User: The target is an HPr domain-containing protein: MEWVVGAGELSRELKVINEYGIHARPAALIVKEAGRFTADIYLEKDGNKVSCKSIMGLMTVEGFPGSQVRVSALGADAEAALDALEALFAAKFHES
The starting minibinder is: QNSFEEFYEKQGIDRDNPELVEVADRMLSIEMQLNEGNYKSEAERKELLDEREEAAEEFDELMKQQ

Predicted structure:
């Protein structure tokens, strides 16, 4: 039995505010951060939903500068995971 | 054609650029190692995380030059 998306799932709208968007390095940072948590974590834009634990997936979502993305998590540490990812986005992936 | 070729095409990787292909292969190979738990210690896992980030940075730099 699987959890239904949206039932018990937490989500946040986050904005991509770094100069070049979600390229390979930001994708690697997202995967590293998401990997600290056991929750299932996803990033969605324009109907494309990818795992935040997959660098290939994150690189294909077209997270251009200024993009709004929905990040969702399901699991016991879902809130902590979203807090961490929100902080990473707000810090511009430690880039300009 | 291997499992990475569709990804390379979507990313606009010039397959005749051996330096770029090598870095992309390395980045994705390290990700596979991490996902499969192919490491013997937490220290080795942290090294792989650092190496993936370095490869990703190099990939981004090479893409800017392409």
Where do they meet?

Expert: The binder's three helices cover a mostly helical site. The target offers nonpolar Ala24, Ile55, Met56 and Met59, bordered by positively charged Arg25 and Lys32. All structures and outcomes here are predictions, not measurements.

User: The first trial puts tryptophan in place of the binder's Phe59, which rests against target Ala24 and Met59 from helix 3. What happens?

Expert: It scores far below the start. Tryptophan keeps both partners, but binder Phe7 loses target Thr60, and binder Leu49 loses target Lys32. The larger ring may nudge the helices out of position.

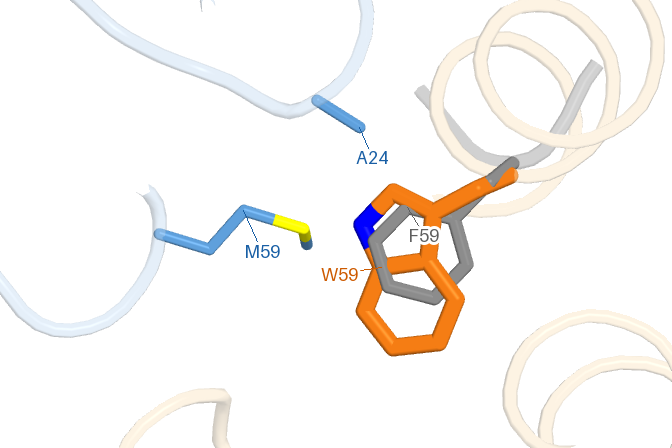
Tryptophan in place of Phe59 beside target Ala24 and Met59, with the old side chain gray, the new one orange and target residues blue. Each close-up shows one of several predicted models, with close polar atoms joined by dashes; the text follows the consensus of the predictions, so the two can differ.

User: And tyrosine in place of Gln11? This helix 1 glutamine touches target Met59 and hydrogen-bonds to its backbone.

Expert: The calculation strongly disfavors it, so the start stays. No reliable placement emerges, leaving no contacts to explain why.

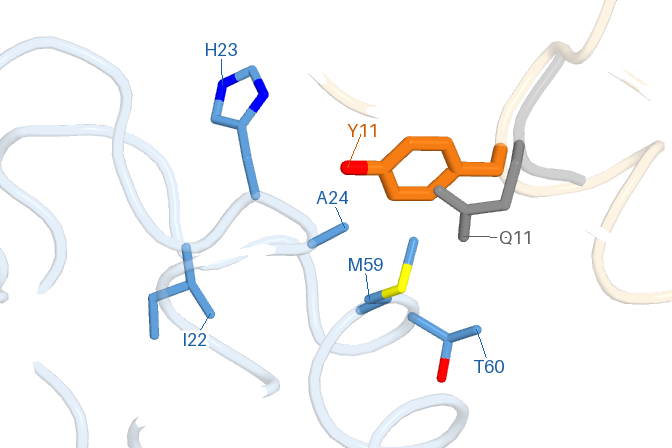
Tyrosine in place of Gln11, with target Ile22, His23, Ala24, Met59 and Thr60.

User: What about lysine in place of Glu6, aspartate in place of Glu31 and glutamate in place of Ala43? Only Glu31, in helix 2, steadily touches the target, at Ser54 and Ile55, bonding to the latter's backbone.

Expert: The set scores above the start and becomes the best design so far. Asp31 keeps the Ile55 interactions. Binder Asn35 gains a hydrogen bond to target Lys53's backbone, and target Lys32 trades binder Leu49 for a salt bridge with binder Glu53. The shorter acid may let helix 2 settle closer, but no change is tested alone.

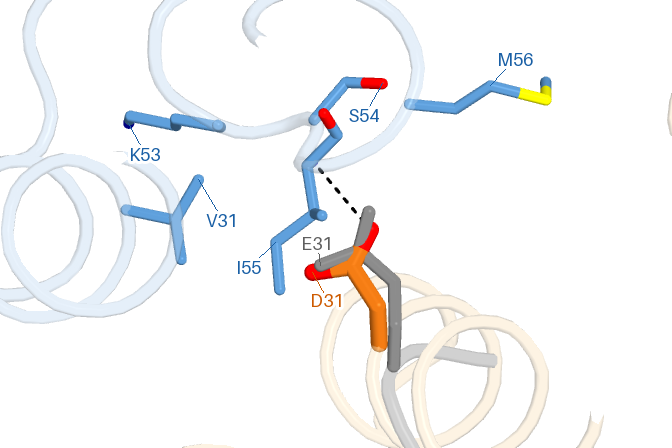
Aspartate in place of Glu31, with target Lys53, Ser54, Ile55 and Met56.

User: On that design, how does tryptophan in place of Phe59 fare? The phenylalanine still touches target Ala24 and Met59.

Expert: It scores far below the best design so far. Those contacts persist, but binder Gln11 stops packing against target Met59, and binder Met27 leaves target Ala24. Again, extra bulk seems to disturb the neighbors.

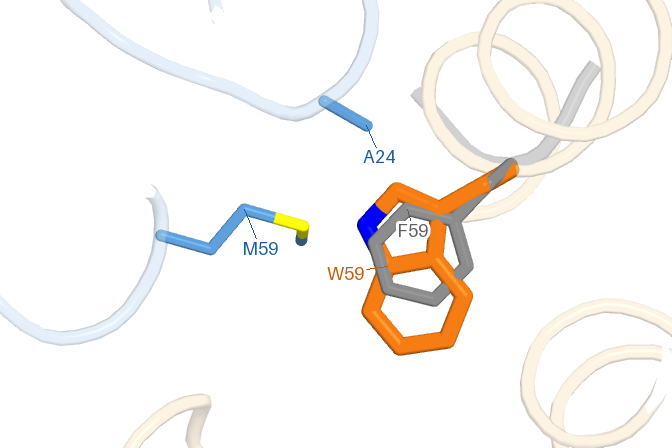
Tryptophan in place of Phe59, with target Ala24 and Met59.

User: And proline in place of Gln11, the hydrogen-bond partner of target Met59?

Expert: That is computed to be unfavorable. Proline makes no lasting contact, and other binder contacts with target Thr60, Met59 and Lys32 disappear. It cannot donate a hydrogen bond and probably distorts helix 1.

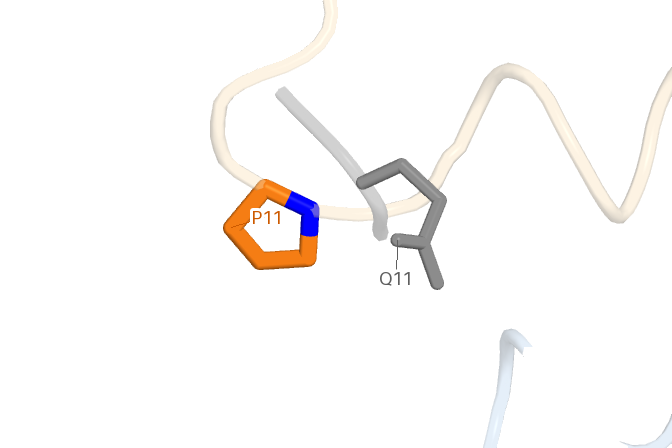
Proline in place of Gln11, with the old binder overlaid on the new pose.

User: What about asparagine in place of Ser3, which only grazes target Met56 from helix 1?

Expert: It scores about level and is not kept. Asparagine finds no steady partner, suggesting this polar swap at the edge matters little.

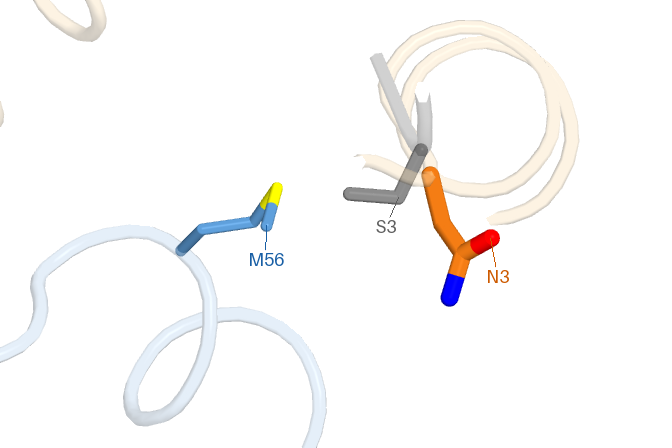
Asparagine in place of Ser3, with target Met56.

User: Suppose tryptophan goes in place of Gln11, with its packing and backbone bond at target Met59?

Expert: The calculation strongly disfavors it. Tryptophan preserves both interactions and adds target His23, yet binder Phe7 loses target Thr60 and binder Met27 loses target Ala24. Accommodating this ring may compromise the fit elsewhere.

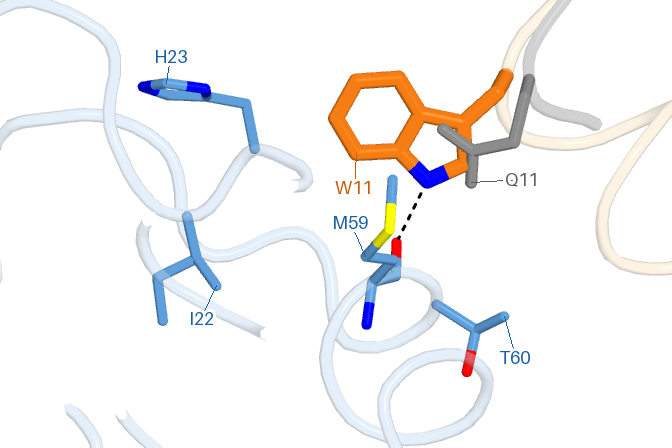
Tryptophan in place of Gln11, with target Ile22, His23, Met59 and Thr60.

User: Next come asparagine in place of Ser3, isoleucine in place of Phe4 and glutamate in place of Lys46. Ser3 brushes target Met56, Phe4 packs against it, and Lys46 has no steady partner.

Expert: Together they are favored by the calculation and carried forward. Asn3 only brushes Met56, while Ile4 and Glu46 make no lasting contact. Binder Met27 loses target Ala24, and binder Glu53 its salt bridge with target Lys32. The contacts do not explain this gain.

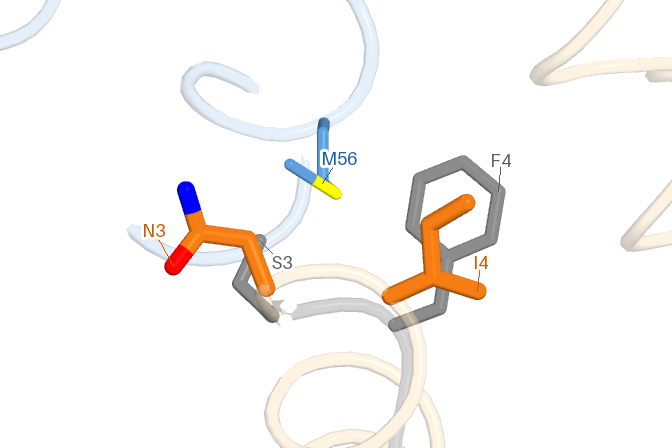
Isoleucine in place of Phe4 and asparagine in place of Ser3, with target Met56.

User: How about tyrosine in place of Met27, which lies against target Ile55 and Met59 from helix 2?

Expert: It scores far below the best design so far, with no dependable binding arrangement. Perhaps a rigid ring cannot fit where flexible methionine does.

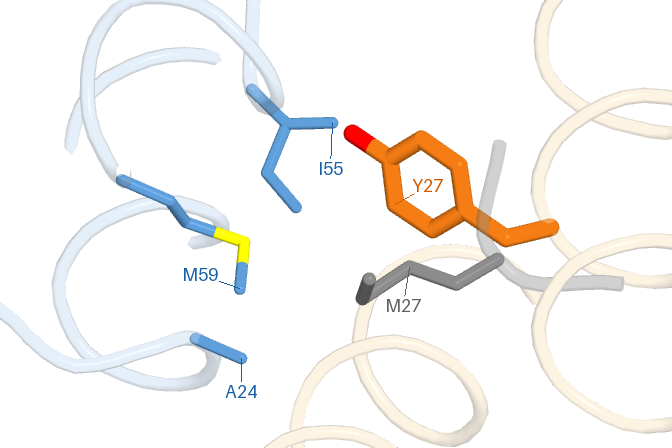
Tyrosine in place of Met27, overlaid on the earlier pose, with target Ala24, Ile55 and Met59.

User: Now take aspartate in place of Phe7, alanine in place of Ser29 and tryptophan in place of Asp60. Phe7 covers target Met56, Met59 and Thr60, and Ser29 has no steady contact. Asp60, in helix 3, touches target His23 and Ala24 and hydrogen-bonds to the backbone of Ala24 and Arg25.

Expert: The combination is computed to be highly unfavorable. The binder sits differently, with Trp60 against target Ala28, Leu29 and Lys32, and neither Asp7 nor Ala29 engaged. Lost aromatic packing and lost backbone bonds could both contribute.

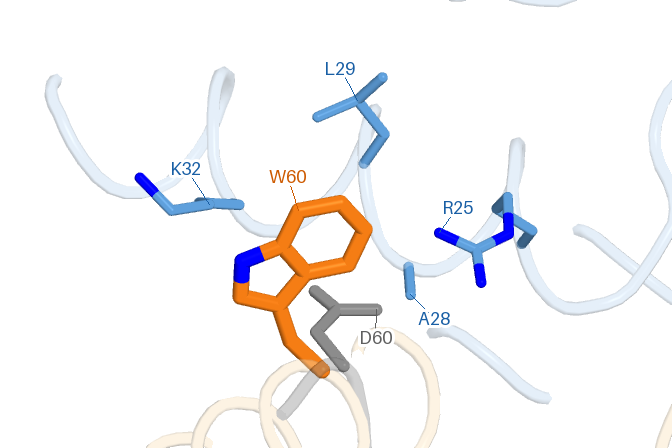
Tryptophan in place of Asp60, with the old binder overlaid on the new pose beside target Arg25, Ala28, Leu29 and Lys32.

User: And tryptophan in place of Arg52, which leans on target Val31 and Ile55 from helix 3?

Expert: That scores far below the best design so far. The binder shifts as tryptophan reaches target Ala24, Ile55, Met56 and Met59. Helix 3 gains contacts with target Val31 and Lys32, but binder Gln11 loses target Met59 and binder Phe7 loses target Thr60. The ring may wedge helix 1 away.

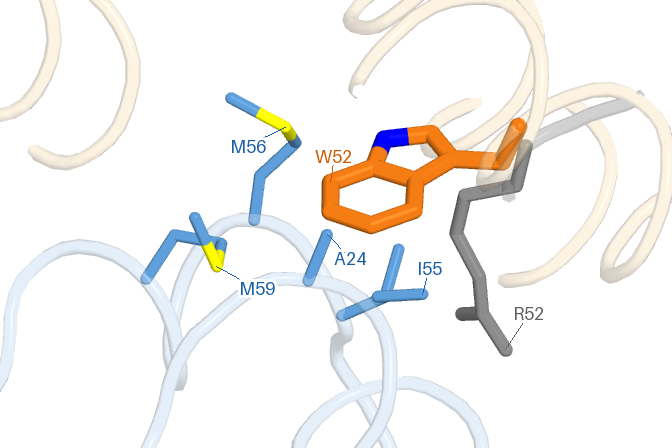
Tryptophan in place of Arg52, with the old binder overlaid on the new pose beside target Ala24, Ile55, Met56 and Met59.

User: What of leucine in place of Asp60, which bonds to the target backbone at Ala24 and Arg25?

Expert: It is disfavored by the calculation. The binder adopts another orientation, with leucine on target Ala28 and Lys32. A carboxylate can accept hydrogen bonds from exposed amides at a helix's start, whereas leucine cannot, so an anchor is probably lost.

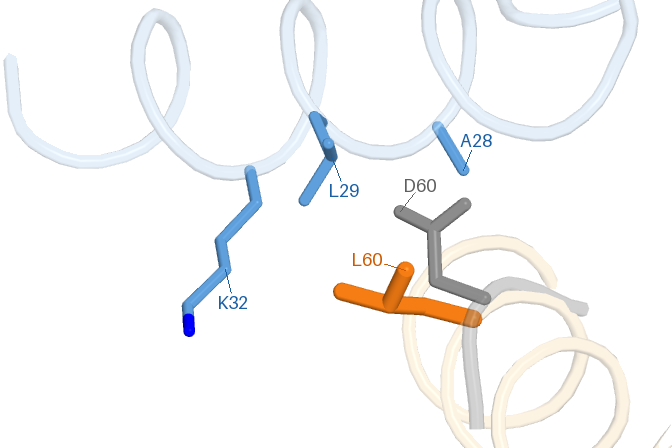
Leucine in place of Asp60, with the old binder overlaid on the new pose beside target Ala28, Leu29 and Lys32.

User: And leucine in place of Arg52, next to target Val31 and Ile55?

Expert: This scores above the best design so far and is kept. Leucine retains both partners and adds target Ala28. Binder Asp31 gains hydrogen bonds to target Ser54 and the Met56 backbone, though binder Phe7 loses target Thr60. A compact nonpolar side chain likely suits this patch better than charged arginine or bulky tryptophan.

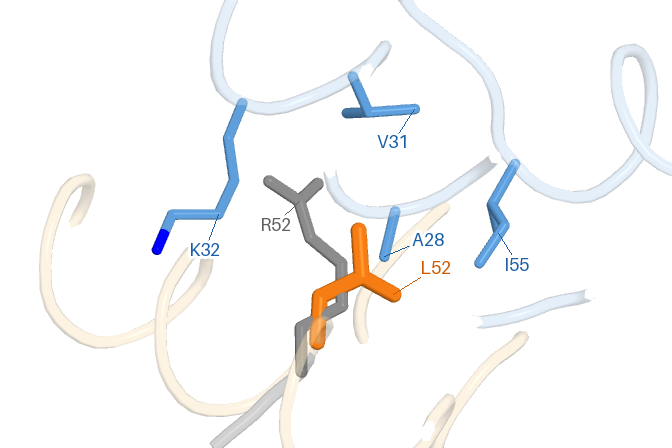
Leucine in place of Arg52, with target Ala28, Val31, Lys32 and Ile55.

User: On this design, what does tyrosine in place of Gln11 do? The glutamine still touches target Met59 and bonds to its backbone.

Expert: Now it is computed to be favorable, and it is carried forward. Tyrosine packs against Met59 while binder Lys10 takes over the backbone bond, and binder Asn3 and Ile4 reach target Gly57 and Met56, respectively. Binder Lys10 leaves target Thr60, binder Met27 leaves target Met59, and binder Asp31 loses its bond to target Met56. The same change was strongly disfavored at the start, so the intervening changes presumably let helix 1 accommodate it.

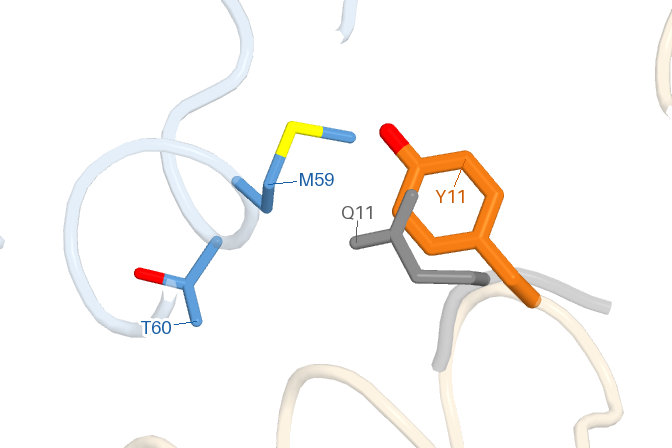
Tyrosine in place of Gln11, with target Met59 and Thr60.

User: How about methionine in place of Leu28, which meets target Met56 from helix 2?

Expert: The result is essentially unchanged, so leucine stays. Methionine touches the same residue, apparently offering equivalent nonpolar packing.

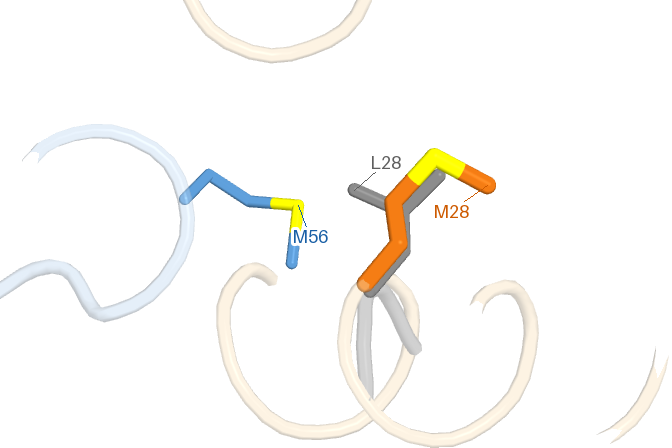
Methionine in place of Leu28, with target Met56.

User: Consider tryptophan in place of Phe7, tryptophan in place of Asn35 and tyrosine in place of Glu57. Phe7 touches target Met56 and Met59, Asn35 bonds to target Lys53's backbone, and Glu57 forms a salt bridge with target Arg25.

Expert: The set scores far below the best design so far. Trp7 keeps both methionines, Trp35 exchanges the backbone bond for contact with target Ser51 and Ser54, and Tyr57 touches Arg25 without pairing charges. Binder Asn3, Ile4 and Lys10 lose target Gly57, Met56 and Glu62, respectively. Added bulk and lost polar interactions may share the blame.

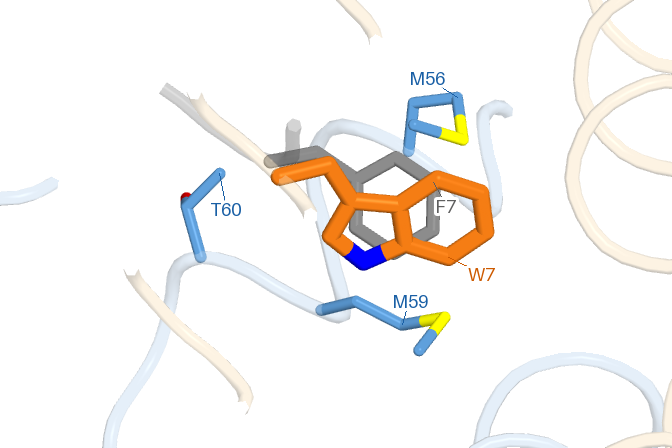
Tryptophan in place of Phe7, with target Met56, Met59 and Thr60.

User: Which design is best overall?

Expert: The one carrying Asn3, Ile4, Lys6, Tyr11, Asp31, Glu43, Glu46 and Leu52: QNNIEKFYEKYGIDRDNPELVEVADRMLSIDMQLNEGNYKSEEEREELLDELEEAAEEFDELMKQQ
It scores far above the start, with a confidently predicted interface.

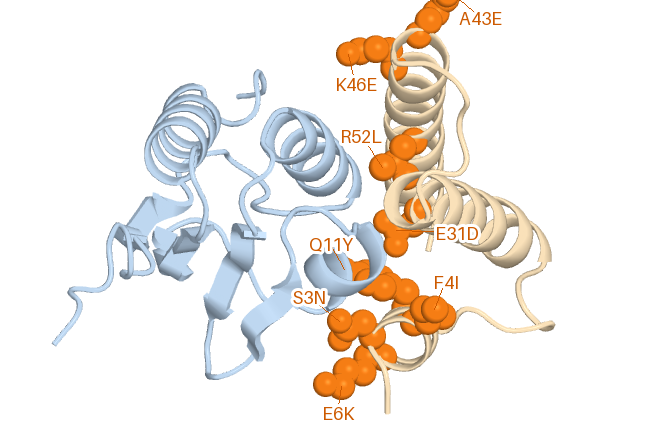
The final complex, with the target pale blue, the binder pale orange and side chains that differ from the start as orange spheres.

User: What does this target want from a binder?

Expert: The predictions favor a nonpolar center: aromatic Phe7, Tyr11 and Phe59 around target Met59, with Met27, Leu28 and Leu52 covering target Ile55, Met56 and Val31. Around it, they favor short polar side chains that meet the target's backbone: Asp60 at Ala24 and Arg25, Asp31 at Ile55, and Asn35 at Lys53. Binder acids Glu53 and Glu57 pair with target Arg25, and Asp50 with target Lys32.

They disfavor tryptophan at binder positions 11, 52 and 59, tyrosine at 27, proline at 11 and a nonpolar replacement for Asp60. Tyrosine at 11 depends on its surroundings, so a change is best judged within the design that carries it.